# Reshaping a nanobody against a bacterial cupin protein

The target is an (S)-ureidoglycine aminohydrolase cupin domain-containing protein from Actinomycetes, possibly one domain of a longer chain. The binding site lies mostly on its strands and mixes hydrophobic side chains with many acidic ones.

Target sequence: MSDRLLSPDVLAHDLAPLTTLGDAEVGLWGMEPGVDHDTEADEVFVVLAGRGTVEFEDGEVVDLAPGVAVRLRAGERTTWTVTERLRKVYVAR

Starting nanobody: QVQLVESGGGLVQAGGSLRLSCAASGFTFSLRTMAWYRQAPGKEREWVAAIRSGSSKTKYADSVKGRFTISRDNAKNTVYLQMNSLKPEDTAVYYCYVLYGGEYWGQGTQVTVSA

In silico complex, binder last:
Amino acid sequence: MSDRLLSPDVLAHDLAPLTTLGDAEVGLWGMEPGVDHDTEADEVFVVLAGRGTVEFEDGEVVDLAPGVAVRLRAGERTTWTVTERLRKVYVAR
Amino acid sequence: QVQLVESGGGLVQAGGSLRLSCAASGFTFSLRTMAWYRQAPGKEREWVAAIRSGSSKTKYADSVKGRFTISRDNAKNTVYLQMNSLKPEDTAVYYCYVLYGGEYWGQGTQVTVSA
Repeated sequence: MSDRLLSPDVLAHDLAPLTTLGDAEVGLWGMEPGVDHDTEADEVFVVLAGRGTVEFEDGEVVDLAPGVAVRLRAGERTTWTVTERLRKVYVAR
Repeated sequence: QVQLVESGGGLVQAGGSLRLSCAASGFTFSLRTMAWYRQAPGKEREWVAAIRSGSSKTKYADSVKGRFTISRDNAKNTVYLQMNSLKPEDTAVYYCYVLYGGEYWGQGTQVTVSA
């Protein structure tokens, strides 16, 4: 596999680190339909597939759909509600 | 140099438990996703579990959910795999894995589960 090709199919994996850029990790993350509560890393993600919401402690709710990009700050507590199998690419440090 | 050293494998009867450890060095452990893979004789290496930075984000292969727990201790640069309710089909060499500029694997630790 070429060092340039990080994945032939980014939607195939529920979790896969892809590469590092300095201290940042670029990877893939997904979630099956359901509800989860997370404490977040310092992260940017883009939704590749799926649907749902992420709710922040201050009550803000962001709708998730392919093409949506979201900034997460380290330590934020979130509630994820996924209604269609979610796949995202993340950059986190 | 990135180094991963697994330990804790052994022979155990079905229904038993083992705890694997992977001591890591040569990279910023606390910032990296750590994973366990396993490979049974004649089979492809398969993913078992992963833990992102921040210990609340874990994922498991369906075949081990509810029985295995991945955890990490960033102060000790160590990732663990607690394996409970072991079955003969869990028999494999277990490998610790990290991506840091490239893929790095430990030498593996043998887990054998007898009926």

Residues are numbered sequentially along each chain, without antibody numbering, and every swap is in the nanobody. All structures and binding effects here come from computer prediction, not laboratory measurement. Each variant is built on, and compared with, the best so far, called the working design.

## 1. What do R52P and Y100D do together?

Arg52 in CDR2 lies against the target's Trp29 and Tyr90 and pairs with Glu43, but sits near the like-charged Lys88. Tyr100 in CDR3 only grazes the target's Thr20.

The variant comes out ahead in the prediction and becomes the working design. Pro52 rests on the target's Leu15, Asp100 stays peripheral, and Ser56 gains a hydrogen bond to the target's Asp38. Relieving charge repulsion may help, though neither swap is tested alone.

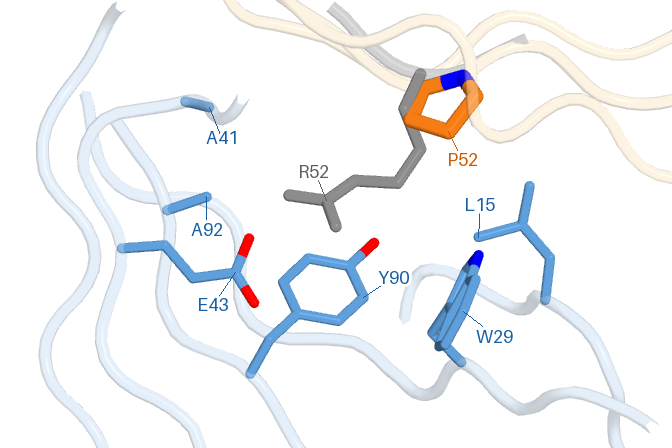
R52P near the target's Leu15, Trp29, Glu43 and Tyr90, with the old side chain gray, the new one orange and target residues blue. Each close-up shows one of several predicted models, with close polar atoms joined by dashes; a bond that most other predictions lack is treated as absent in the text.

## 2. How does the design respond to L31I and T33Y?

In CDR1, Leu31 touches the target's Asp23, while Thr33 meets Pro17 and hydrogen-bonds to Glu25 through both backbone and side chain.

Predicted affinity falls sharply, and both swaps are dropped. The model finds no dependable binding arrangement. Tyrosine may be too large for threonine's place.

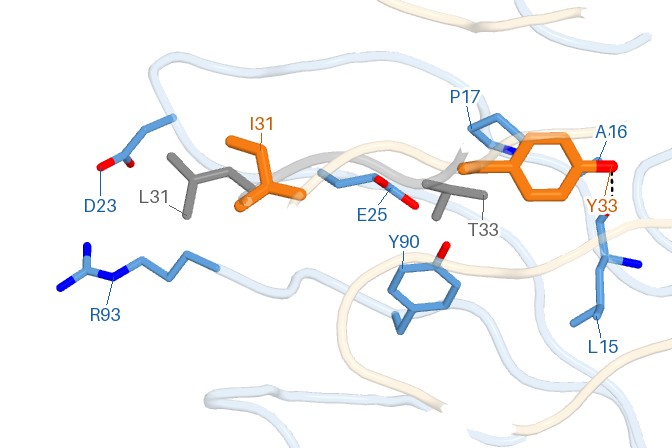
T33Y and L31I near the target's Pro17, Asp23 and Glu25.

## 3. What about T33K, S55R and G101D?

Thr33 holds the target's Pro17 and Glu25, Ser55 in CDR2 brushes Asp38 and Thr39, and the backbone of Gly101 in CDR3 hydrogen-bonds to Thr20.

By the model, this variant is far less likely to bind, and it is discarded. Its placement is uncertain, so blame is hard to assign, but lysine's charge may not make up for threonine's compact fit.

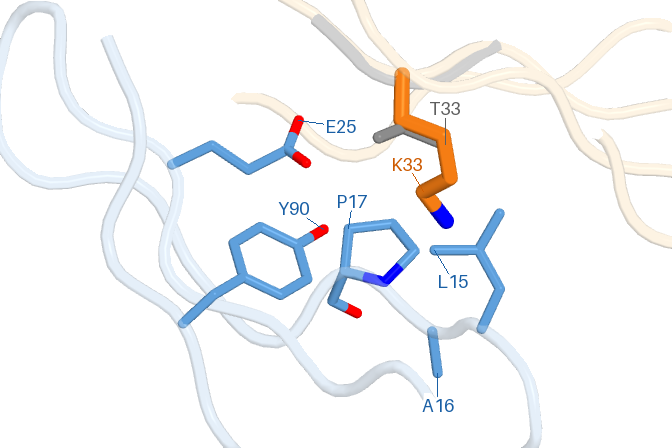
T33K laid onto the earlier design's pose, near the target's Pro17 and Glu25.

## 4. What follows from R32D, S53N and Y97I?

Arg32 in CDR1 lies on the target's Thr20 and hydrogen-bonds to the backbone of Gly22 and Asp23. Ser53 in CDR2 skims the target's Ala41, and Tyr97 in CDR3 has no lasting contact.

The trio comes out far behind in the prediction and is set aside. No reliable complex emerges. Aspartate cannot donate arginine's hydrogen bonds and brings negative charge to an acidic patch, making it a likely contributor.

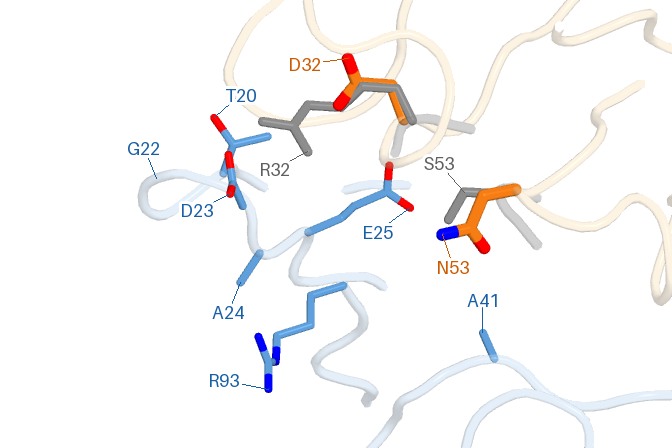
R32D and S53N laid onto the earlier design's pose, near the target's Thr20, Gly22, Asp23 and Ala41.

## 5. How do L31I, K59R and L99M fare?

Leu31 touches the target's Asp23. Lys59 in CDR2 lies along the target's Asp14, Leu15 and Trp29 and bonds to the Gly30 backbone, while Leu99 in CDR3 covers Pro17, Leu18 and Thr19.

Predicted affinity rises, and all three carry forward. Ile31 and Met99 keep their predecessors' contacts. Arg59 extends to the target's Met31 and forms a salt bridge with Asp36, while framework Trp47 takes over the Asp14 contact. Arginine's reach may help, though the credit cannot be divided. Since L31I is tolerated here, T33Y probably caused the second variant's setback.

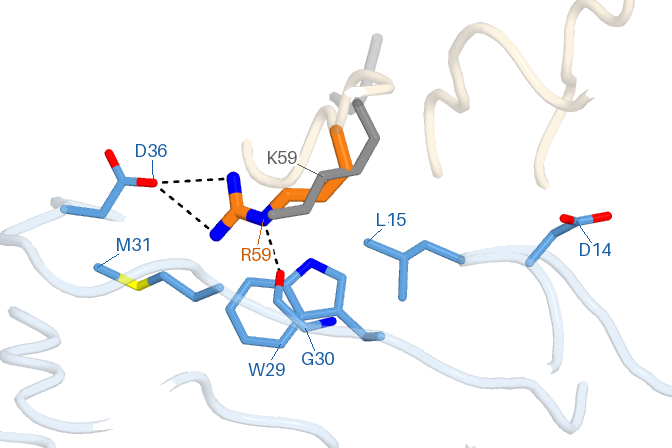
K59R near the target's Trp29, Gly30, Met31 and Asp36.

## 6. What happens with A50G, S53I and S56T?

In CDR2, Ala50 grazes the target's Leu15, Ser53 now has no stable partner, and Ser56 hydrogen-bonds to the target's Thr39 backbone.

This variant is more likely to bind, by the model, and becomes the working design. Ile53 nestles among the target's Glu25, Ala41, Ala92 and Arg93, and Thr33 gains a hydrogen bond to the target's Tyr90. Gly50 and Thr56 make only light contact, and Arg59 loses its salt bridge. Filling unused space with isoleucine is a plausible, though unisolated, source of the gain.

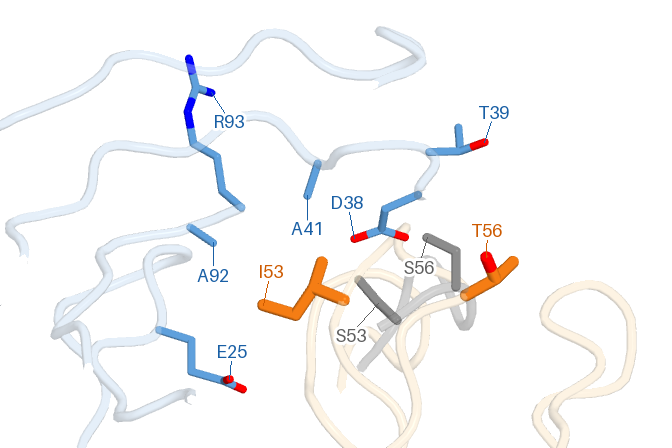
S56T and S53I near the target's Thr39, Ala41, Ala92 and Arg93.

## 7. Where do T33H, P52Y and M99K lead?

Thr33 touches the target's Leu15 and Pro17 and bonds to Glu25 and Tyr90. Pro52 also meets Leu15, and Met99 covers the target's Pro17 through Thr19.

Predicted affinity drops steeply, so the working design stands. The model cannot place this variant with confidence. Two rings may crowd the interface while lysine brings charge to a largely nonpolar contact.

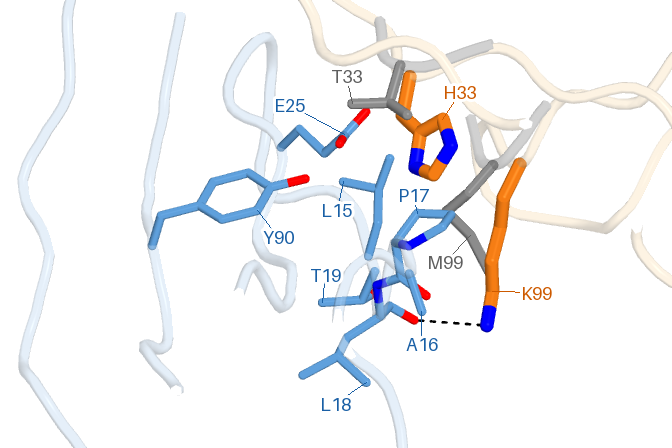
T33H and M99K near the target's Pro17, Leu18, Glu25 and Tyr90.

## 8. What is the effect of I31L, R32S and Y97F?

Ile31 contacts the target's Asp23 and Arg93, Arg32 grips the stretch from Thr20 to Asp23, and Tyr97 just brushes Pro17.

The prediction puts this variant far behind, and none of it is kept. No trustworthy arrangement appears. Leucine served at position 31 earlier and Y97F is conservative, so suspicion falls on serine, which lacks arginine's reach.

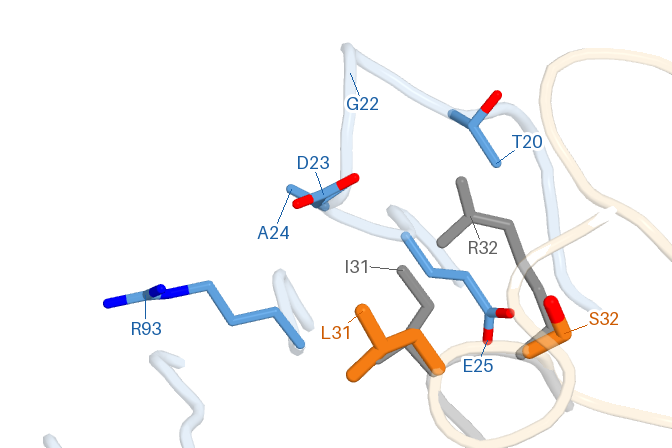
R32S and I31L laid onto the earlier design's pose, near the target's Thr20, Gly22, Asp23 and Arg93.

## 9. What does R32L do alone?

Arg32 rests on the target's Thr20 and bonds to the Gly22 and Asp23 backbone.

Predicted affinity falls a long way, and arginine stays. Leu32 only skims the target's Thr20 and Glu25, and neighboring Ile31 loses its hold on the target's Asp23 and Arg93. Arginine's hydrogen bonds, which a leucine side chain cannot make, apparently steady this part of CDR1.

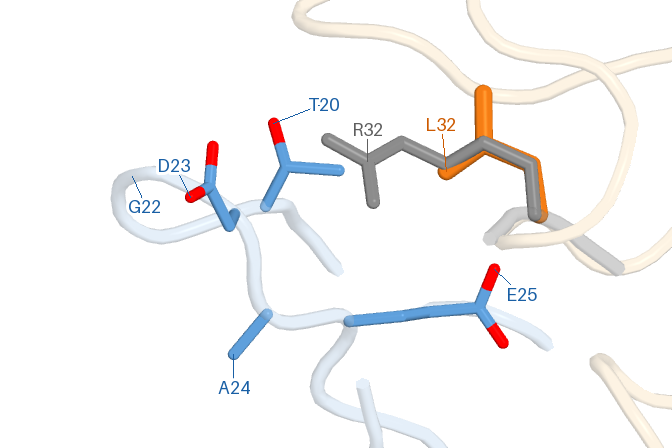
R32L near the target's Thr20, Gly22, Asp23 and Glu25.

## 10. Does I51V make a difference?

Ile51 in CDR2 has only glancing contact with the target's Leu15.

The variant comes out about level in the prediction, and isoleucine is retained. Val51 is just as peripheral, which probably explains the indifference. Arg59 regains its salt bridge to the target's Asp36 without evident benefit.

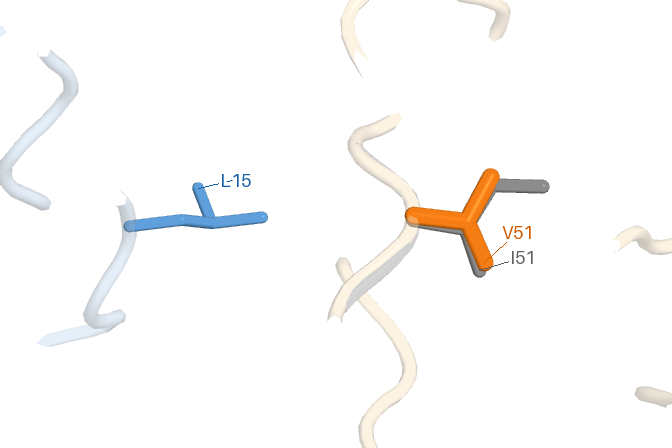
I51V near the target's Leu15.

## 11. And M99N?

Met99 spreads across the target's Pro17, Leu18 and Thr19.

By the model, binding becomes less likely, so methionine remains. Asn99 still touches the target's Pro17 and adds a hydrogen bond to the Leu18 backbone, but stops packing against Leu18 and Thr19. The new bond seemingly cannot repay the lost coverage.

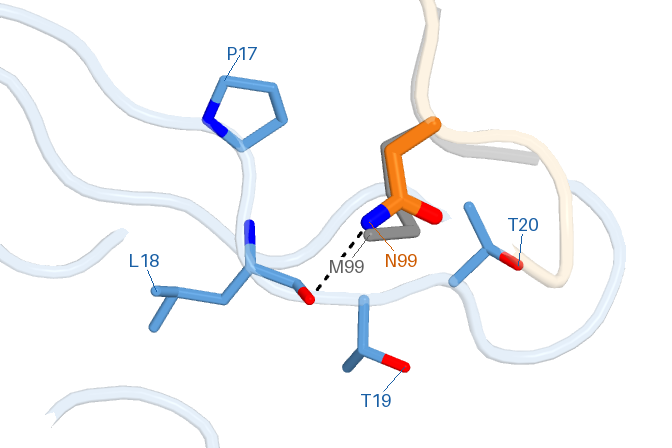
M99N near the target's Pro17, Leu18 and Thr19.

## 12. How does R32N compare?

Arg32 spans the target's Thr20 and the backbone of Gly22 and Asp23.

The variant lands far behind in the prediction and is dropped. Asn32 merely grazes the target's Glu25, and Ile31 again loses its contacts. Asparagine can donate hydrogen bonds but is probably too short to reach the loop.

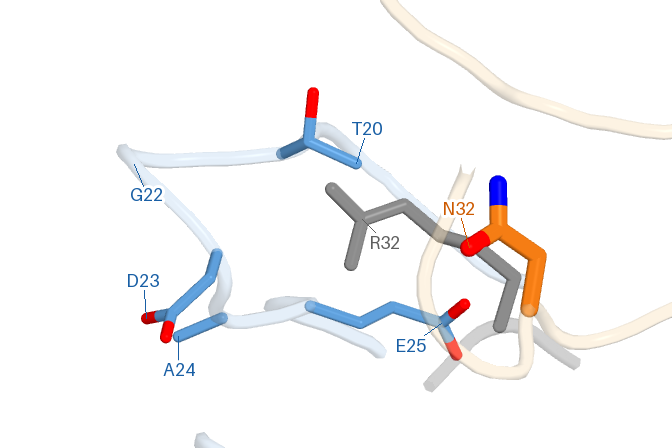
R32N near the target's Thr20, Gly22, Asp23 and Glu25.

## 13. What comes of G54S?

Gly54 in CDR2 makes faint contact with the target's Thr39.

Predicted affinity rises, giving a new working design. Ser54 hydrogen-bonds to the target's Thr39 backbone and leans against Glu40, although Ile53 lets go of the target's Glu25. A small hydroxyl group seems to add a bond without crowding the strand.

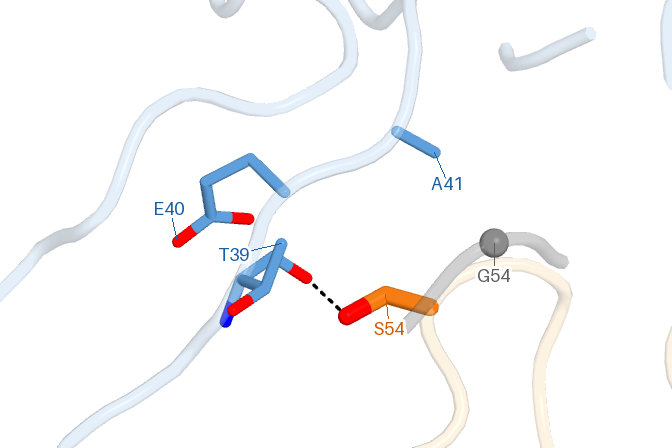
G54S near the target's Thr39, Glu40 and Ala41.

## 14. What do T33N, R59F and M99Y bring?

Thr33 bonds to the target's Glu25 and Tyr90. Arg59 lies along the target's Asp14, Leu15 and Trp29 and bonds to Gly30, while Met99 covers Pro17 through Thr19.

The model rates this variant far less likely to bind, and it is discarded. Its position on the target is unresolved. Three established contacts change at once, and phenylalanine cannot supply the Gly30 bond, but no single cause is identifiable.

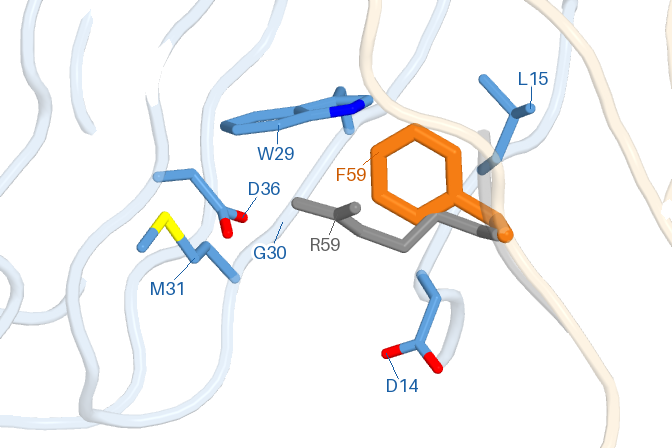
R59F laid onto the earlier design's pose, near the target's Leu15, Trp29 and Gly30.

## 15. How do R59K and M99N combine?

Arg59 runs from the target's Asp14 and Leu15 to Trp29 and Gly30, and Met99 lies over Pro17, Leu18 and Thr19.

The pair comes out behind in the prediction, leaving the working design unchanged. Lys59 preserves arginine's contacts, while Asn99 again trades packing for a hydrogen bond. That trade was unfavorable alone and may explain the decline.

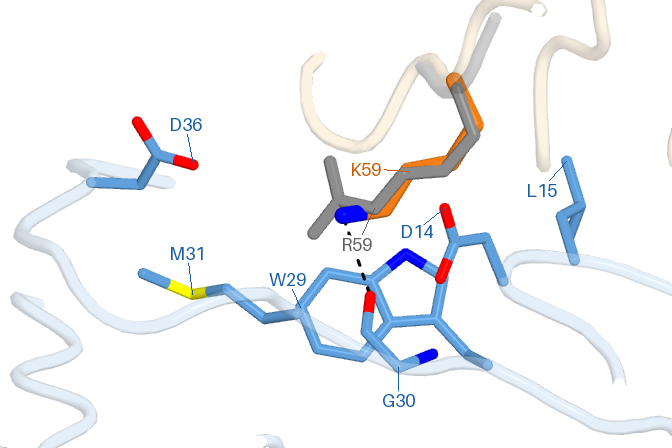
R59K near the target's Asp14, Leu15, Trp29 and Gly30.

## 16. What results from I31V, G50L and G101A?

Ile31 touches the target's Asp23 and Arg93, Gly50 grazes Leu15, and the Gly101 backbone bonds to Thr20.

Predicted affinity plunges, and the swaps are abandoned. The model offers no convincing complex. Leucine may overfill a position that has held only alanine or glycine, but the other swaps could contribute.

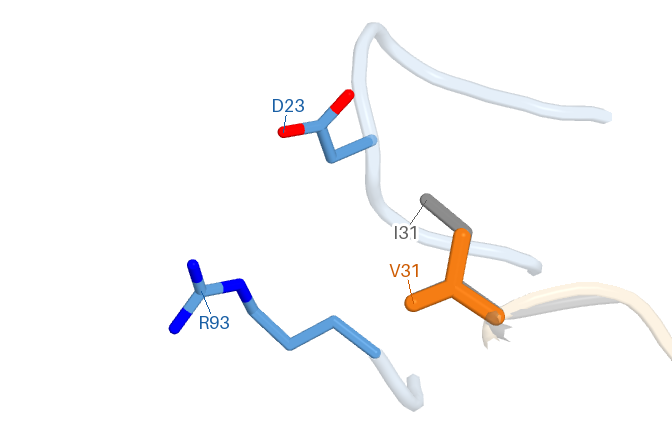
I31V laid onto the earlier design's pose, near the target's Asp23 and Arg93.

## 17. What about P52A, K57V and G101A?

Pro52 meets the target's Leu15, and Gly101 bonds to Thr20. Lys57 in CDR2 contacts the target's Trp29, bonds to it through the backbone, and forms salt bridges with Asp38 and Glu40, despite nearby Lys88.

The variant is less likely to bind, by the model, and is not kept. Ala52 and Ala101 preserve the earlier contacts, but Val57 only touches the target's Trp29, and Ser54 and Thr56 lose packing against the acidic pair. The missing salt bridges are the likeliest cause.

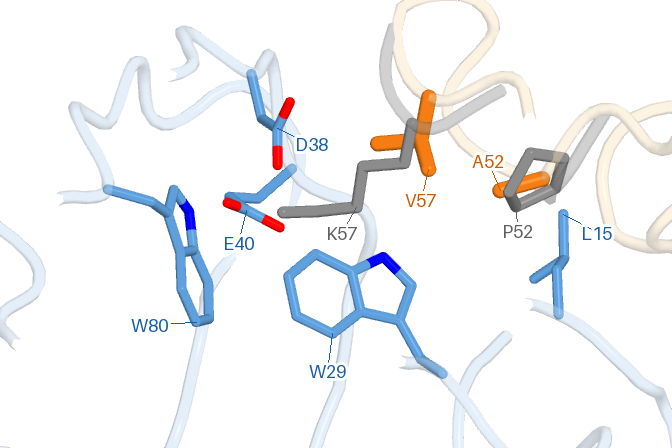
K57V and P52A near the target's Leu15, Trp29, Asp38 and Glu40.

## What does this target want from a binder?

The best design overall is variant 13, which carries L31I, A50G, R52P, S53I, G54S, S56T, K59R, L99M and Y100D. It comes out far ahead of the start in the prediction, with a confidently modelled interface.

Final nanobody: QVQLVESGGGLVQAGGSLRLSCAASGFTFSIRTMAWYRQAPGKEREWVAGIPISSTKTRYADSVKGRFTISRDNAKNTVYLQMNSLKPEDTAVYYCYVMDGGEYWGQGTQVTVSA

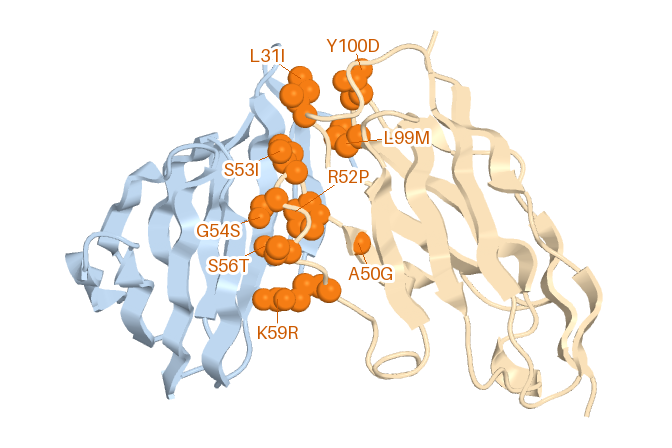
The final complex, with the target pale blue, the binder pale orange and side chains that differ from the start as orange spheres.

In CDR1, the predictions favor Arg32, a long hydrogen-bond donor that reaches the target's Gly22 and Asp23 backbone, with isoleucine or leucine beside it at 31. They also favor compact Thr33, bonded to the target's Glu25 and Tyr90. Every variant replacing it fares far worse, though always with other swaps present.

In CDR2, the favored designs have small residues at 50 and 52, hydrophobic Ile53 against the target's Ala41 and Ala92, and hydroxyl groups at 54 and 56 beside Thr39. Lys57 answers the target's Asp38 and Glu40, and arginine or lysine at 59 lies along Trp29 and bonds to Gly30. In CDR3, methionine or leucine at 99 covers the target's Pro17 through Thr19, while the backbone at 101 holds Thr20.

The predictions argue most clearly against shortening Arg32 or trading the packing at 99 for a short polar side chain. More tentatively, they discourage bulk at 33 and 50 and removing the positive charge at 57.